Interviewer: The target is a DUF1232 domain-containing protein from Flexivirga.

Target sequence: MGDAIEGIGLARLLASASFRRSREVAAQLAGDAAGLRQLLADVERKVFAVGSLTSSPRGVHVDIAGAMVEAHLEELTEPGLTAERRAVLTSDPRPRVVIAALHYLVTERDVVPDWLPTGHLDDLLVLQWASDVARGDLPLV

Starting minibinder: NEEEEEEEEEKKRFLKYAILYFKRIVRRLRRKGHFISEEEVKEEIKELKEILKKKKNALVTFEAMIKQIFRFVLFILNR

Predicted complex (target, then binder):
Amino acid sequence: MGDAIEGIGLARLLASASFRRSREVAAQLAGDAAGLRQLLADVERKVFAVGSLTSSPRGVHVDIAGAMVEAHLEELTEPGLTAERRAVLTSDPRPRVVIAALHYLVTERDVVPDWLPTGHLDDLLVLQWASDVARGDLPLV
Amino acid sequence: NEEEEEEEEEKKRFLKYAILYFKRIVRRLRRKGHFISEEEVKEEIKELKEILKKKKNALVTFEAMIKQIFRFVLFILNR
């Protein structure tokens, strides 16, 4: 069935060099407020340039992921944040997986991907997975 | 108990996600030319908070909030 085929393709995407690179970047961004603001700006630019990203049923996950990163950013910049709480926030794997998925979304090829009918499917599958993990719907393992 | 406290904490986190998601949608709709008053934004946030009170399970609560936001979007697009 379609979910089984998507599951096999998703596993390859999550193991890909491109996504591993995004996970490495996400680990560094998790404590970087300025970098996270830039990431969110890049996501908005991508959504505007590729209008079909948010018009599909799976496109909702772009904005949910954006909201999760905004929530993380708000906590990271809260006045009176202790070093202990900052360390907990920075090491939380849930925001990291969502940040990685958004970084993966924005580091694809330029505006031309619109002529590739499958060019956005992998982005949306990764974002759906990240959203499910962050919600506790799937394990973080 | 601890399990109920963890579920309520997660529901509160999901409300925060839903409100931020809703605000991102409102910004995008306004940028596309749709008129949405601040009163309408506040009322929708109030509706999301009411959903928080009505449901016990955090994931079910979040899904209900997302559905409520979809209904709001359809209302704006069809007015």

Designer: All structures and binding effects here are computed predictions, not experimental measurements.

Interviewer: What does L20H+Y21F+L59E do to the binder?

Designer: Predicted binding is greatly improved. His20 keeps leucine's contacts with target Ala67, Glu70 and Ala71 and adds a hydrogen bond to Glu74. Phe21, like tyrosine, covers target Val60, Asp63 and Ile64, while Glu59 forms a salt bridge with target Arg135. No mutation can be credited alone, and together they become the baseline.

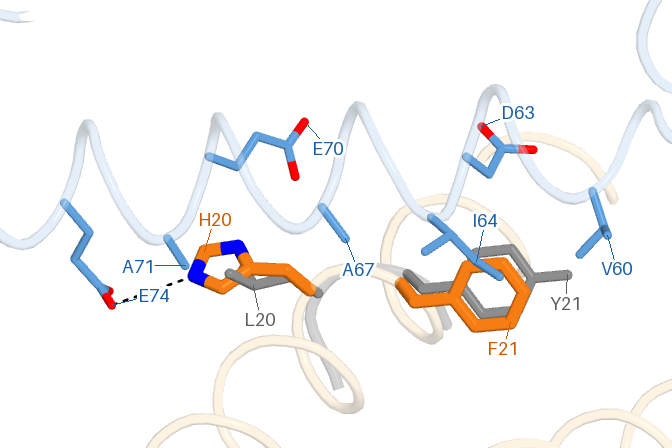
L20H and Y21F near target Val60, Ile64 and Glu74, with old side chains gray, new ones orange and target residues blue. Throughout, dashed lines are the polar contacts of just the one model drawn; only those that persist from model to model count as bonds in the text.

Interviewer: How about R13Q+R28L+E59F?

Designer: It is predicted to be very harmful, leaving no reliable binding arrangement. Binder Arg28 bridges target Glu44 and Asp63, and binder Glu59 pairs with target Arg135. Uncharged replacements cannot make those salt bridges, which may explain the loss.

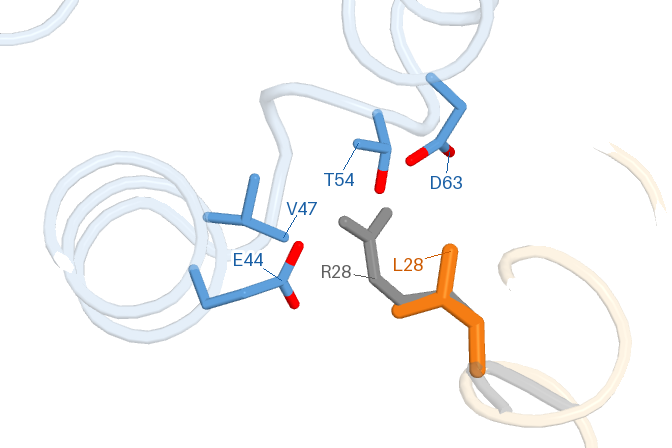
R28L overlaid on the baseline pose, beside target Glu44, Val47 and Asp63.

Interviewer: And E10M+F62L+E63L?

Designer: Predicted binding is reduced. Met10 gives up a salt bridge to target Arg94, and Leu62 loses the phenylalanine's contact with target Arg135. Binder position 63 makes no lasting contact either way. Binder Phe14 and Glu59 also lose interactions with that arginine.

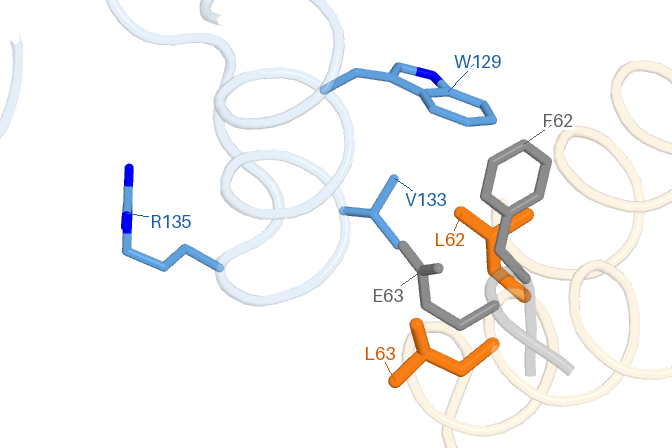
F62L and E63L with target Trp129, Val133 and Arg135.

Interviewer: What happens with H20A alone?

Designer: Predicted binding is sharply reduced, and the binder's placement becomes uncertain. Alanine is probably too small to span target Ala67, Glu70 and Ala71, and its side chain cannot hydrogen-bond to Glu74.

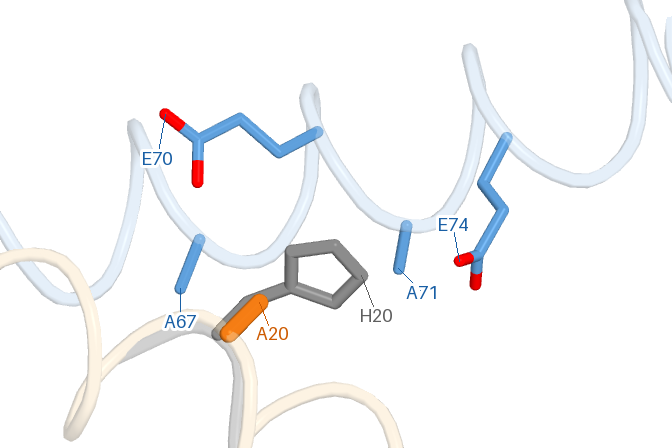
H20A overlaid on the baseline pose, facing target Ala67, Glu70, Ala71 and Glu74.

Interviewer: What about F14D+R31M+E63D?

Designer: This variant is predicted to be harmful. Binder Phe14 rests against target Arg135, whereas Asp14 only grazes it despite the opposite charge, and binder Glu59 loses its bridge there. Binder positions 31 and 63 make little or no contact, before or after.

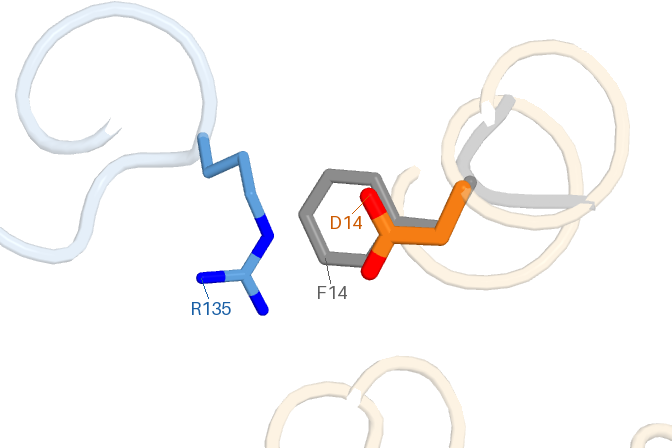
F14D beside target Arg135.

Interviewer: How does Y17W+R28F+F70D fare?

Designer: Predicted binding is much reduced, with no dependable fit. The variant removes binder Arg28's salt bridges, alters the ring against target Met68 and Ala71, and puts a charge where binder Phe70 meets the nonpolar target Val60. Any of these could contribute.

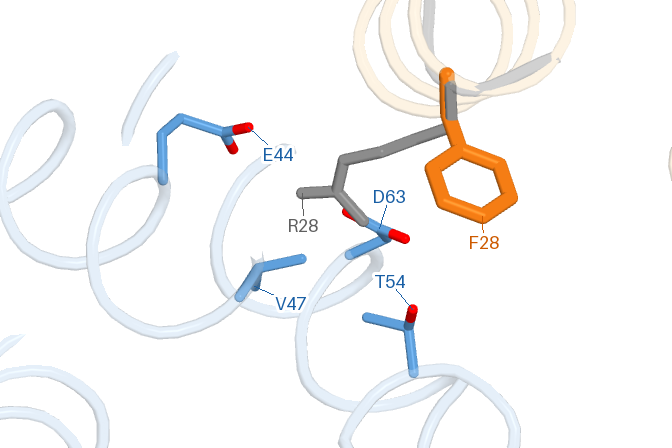
R28F overlaid on the baseline pose, near target Glu44, Val47 and Asp63.

Interviewer: And H20Y+F21I+R24E?

Designer: The combination is predicted to be very harmful, and no clear complex emerges. Binder Arg24 pairs with target Glu44, Asp63 and Glu70, so glutamate there would probably be repelled. The changes at binder His20 and Phe21 may also spoil the packing.

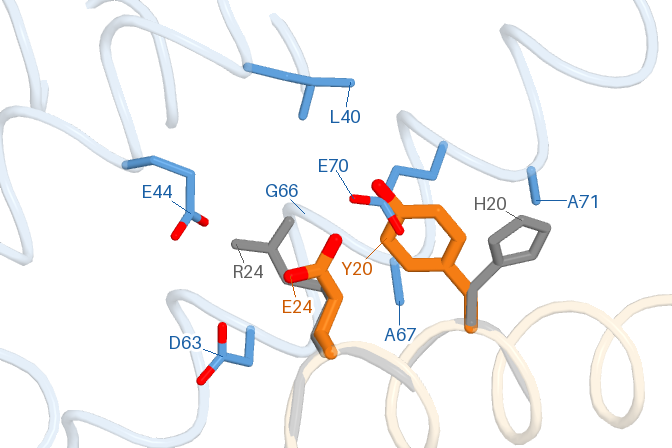
R24E and H20Y overlaid on the baseline pose, with target Glu44, Asp63, Glu70 and Ala71.

Interviewer: What does I25K do?

Designer: Predicted binding is greatly improved. Binder Ile25 only brushes target Asp63, while lysine forms a salt bridge with it. A long, positive side chain appears to suit this acidic spot. Lys25 joins the baseline.

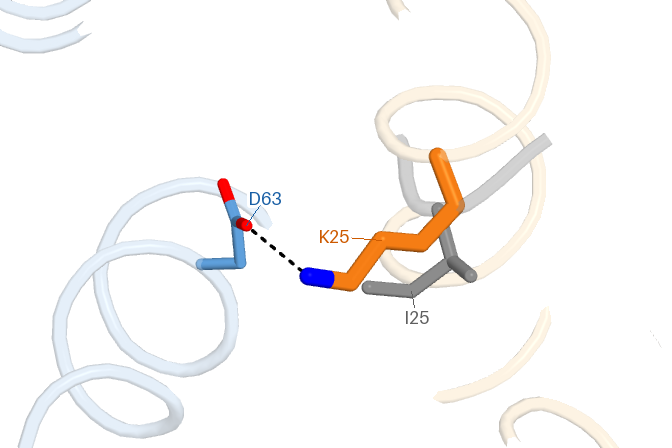
I25K beside target Asp63.

Interviewer: What about R13K+R24N+E59D?

Designer: Predicted binding is heavily reduced. Asn24 offers a hydrogen bond to target Glu70 in place of arginine's salt bridges across the acidic patch, plausibly the main cost. Lys13 also loses a hydrogen bond to the backbone of target Ala134, though Asp59 still pairs with target Arg135.

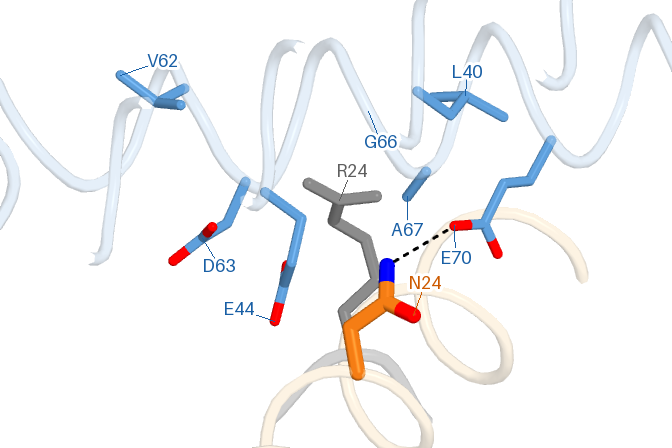
R24N among target Glu44, Asp63 and Glu70.

Interviewer: And F21M by itself?

Designer: It is predicted to be very harmful. Met21 still touches target Asp63 and Ile64 but loses Val60, and binder Arg24 no longer bridges to target Asp63. A rigid ring may fill this site and support its neighbors better than a flexible chain.

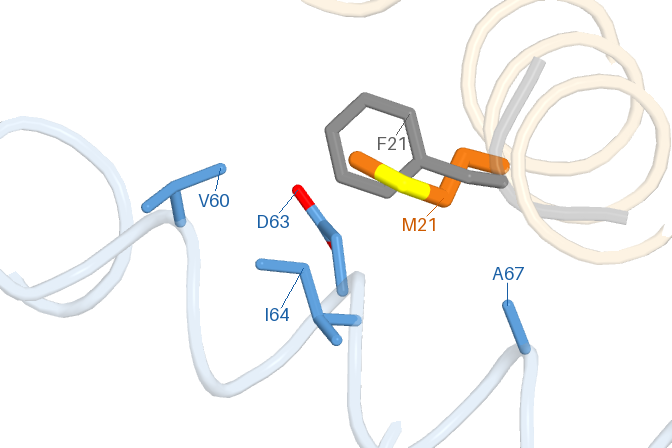
F21M against target Val60, Asp63, Ile64 and Ala67.

Interviewer: How does Y17F+R28Q+F62M turn out?

Designer: Predicted binding is much reduced. Gln28 trades salt bridges with target Glu44 and Asp63 for a hydrogen bond to the latter. Phe17 shifts from target Ala71 toward Ile64 and Ala67, and Met62 loses target Ile64. The missing charge is a suspect, but it is not isolated.

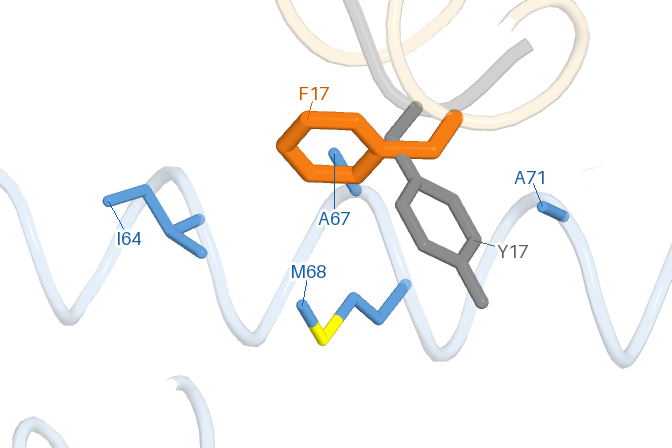
Y17F with target Ile64, Ala67, Met68 and Ala71.

Interviewer: What about E9R+E10K+F70L?

Designer: This variant is predicted to be helpful and becomes the baseline. The contacts don't readily explain why. Arg9 makes no lasting contact, Lys10 loses the bridge to target Arg94, and Leu70 lets go of target Val60. Binder Lys16 and Lys25 do gain packing against target Ala71 and Asp63, respectively.

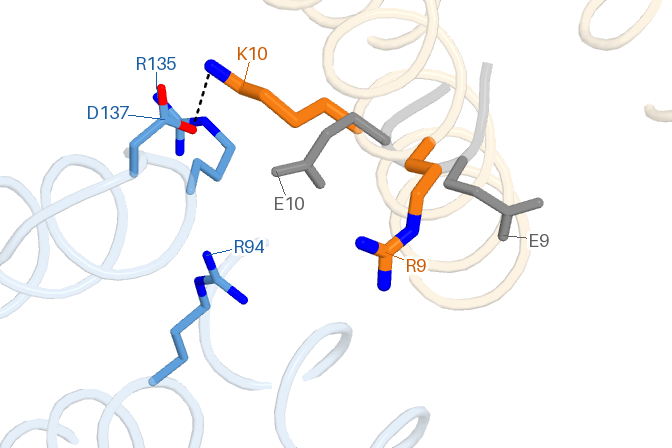
E10K and E9R near target Arg94, Arg135 and Asp137.

Interviewer: And K10P+K16R+Y17K?

Designer: Predicted binding is strongly reduced, without a trustworthy placement. Lys17 puts a charge where tyrosine covers the nonpolar target Met68 and Ala71, and Pro10 may distort the binder's first helix. Arg16 retains the charge that pairs with target Glu75.

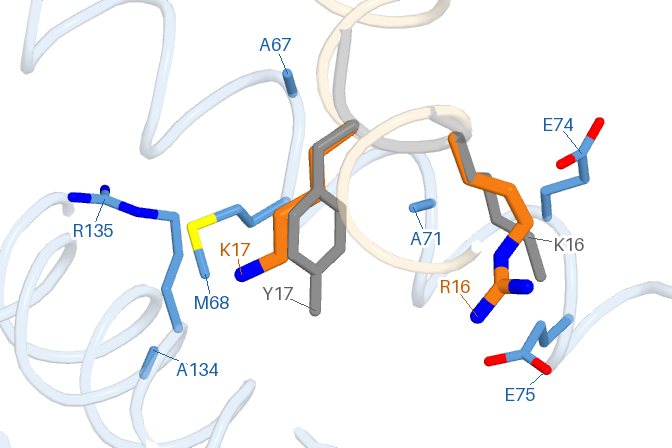
Y17K and K16R overlaid on the baseline pose, near target Met68, Ala71 and Glu75.

Interviewer: What comes of H20K+R27K+F62D?

Designer: It is predicted to be very harmful, leaving the binding mode unresolved. Lysine may not reproduce binder His20's fit from target Ala67 to Glu74, and Asp62 removes a ring touching target Ile64 and Arg135. Lys27 keeps the charge facing target Glu70.

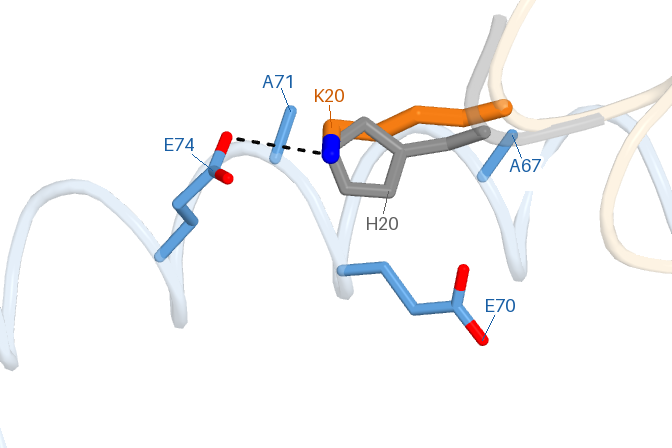
H20K with target Ala67, Glu70, Ala71 and Glu74.

Interviewer: How about E2P+R13E+Y17W?

Designer: Predicted binding is essentially unchanged, so the baseline stays. Glu13 turns a like-charge encounter with target Arg94 into a salt bridge. Trp17 keeps target Met68 but exchanges Ala71 for Ala134 and Arg135, while binder position 2 stays off the interface. Gains and losses may cancel.

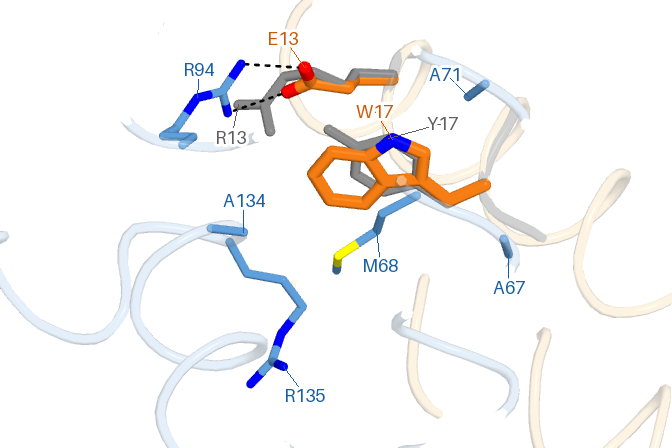
Y17W and R13E with target Met68, Ala71, Arg94 and Arg135.

Interviewer: And F21Q+R24Q+R28Q?

Designer: Predicted binding is severely reduced, and no convincing complex forms. Glutamines replace both the ring over target Val60 and Ile64 and the arginines gripping target Glu44 and Asp63. Neutral polar groups probably substitute poorly for either.

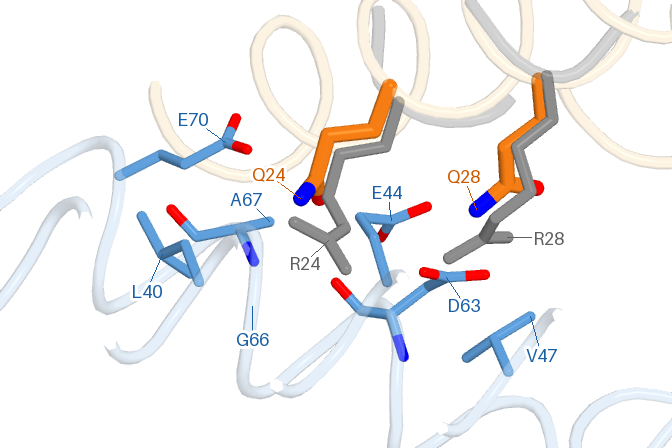
R24Q and R28Q overlaid on the baseline pose, facing target Glu44, Asp63 and Glu70.

Interviewer: Which design is best overall?

Designer: The one carrying E9R+E10K+L20H+Y21F+I25K+L59E+F70L. Its predicted binding is greatly improved over the start, and its interface is modelled with confidence.

Final sequence: NEEEEEEERKKKRFLKYAIHFFKRKVRRLRRKGHFISEEEVKEEIKELKEILKKKKNAEVTFEAMIKQILRFVLFILNR

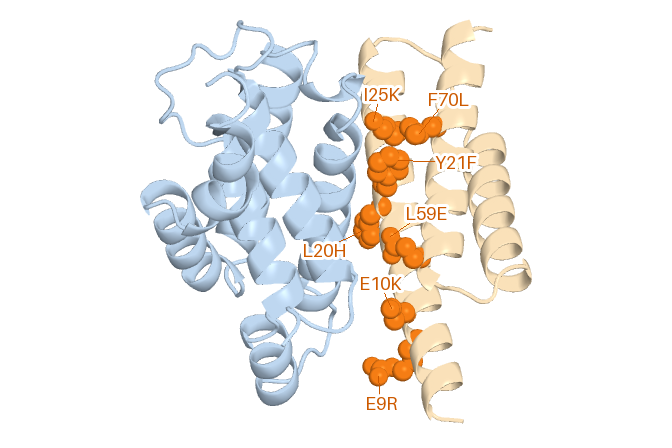
The final complex, with the target pale blue, the binder pale orange and side chains differing from the start as orange spheres.

Interviewer: What does this target want from a binder?

Designer: The predictions favor positive side chains along the binder's first helix, with Arg24, Lys25, Arg27 and Arg28 facing the acidic patch of target Glu44, Asp63 and Glu70. Beside them, they favor rings: Phe21 over target Val60 and Ile64, His20 reaching target Glu74, and Tyr17 against target Met68, where tryptophan seems tolerated. Binder Phe14, along with Glu59 and Phe62 from the third helix, holds target Arg135.

The clearest evidence comes from single mutations, which favor lysine at binder position 25 and argue against alanine at 20 or methionine at 21. The combined variants also suggest avoiding neutral or acidic replacements for binder Arg24 and Arg28, and charges in place of the rings at 14, 17 and 62.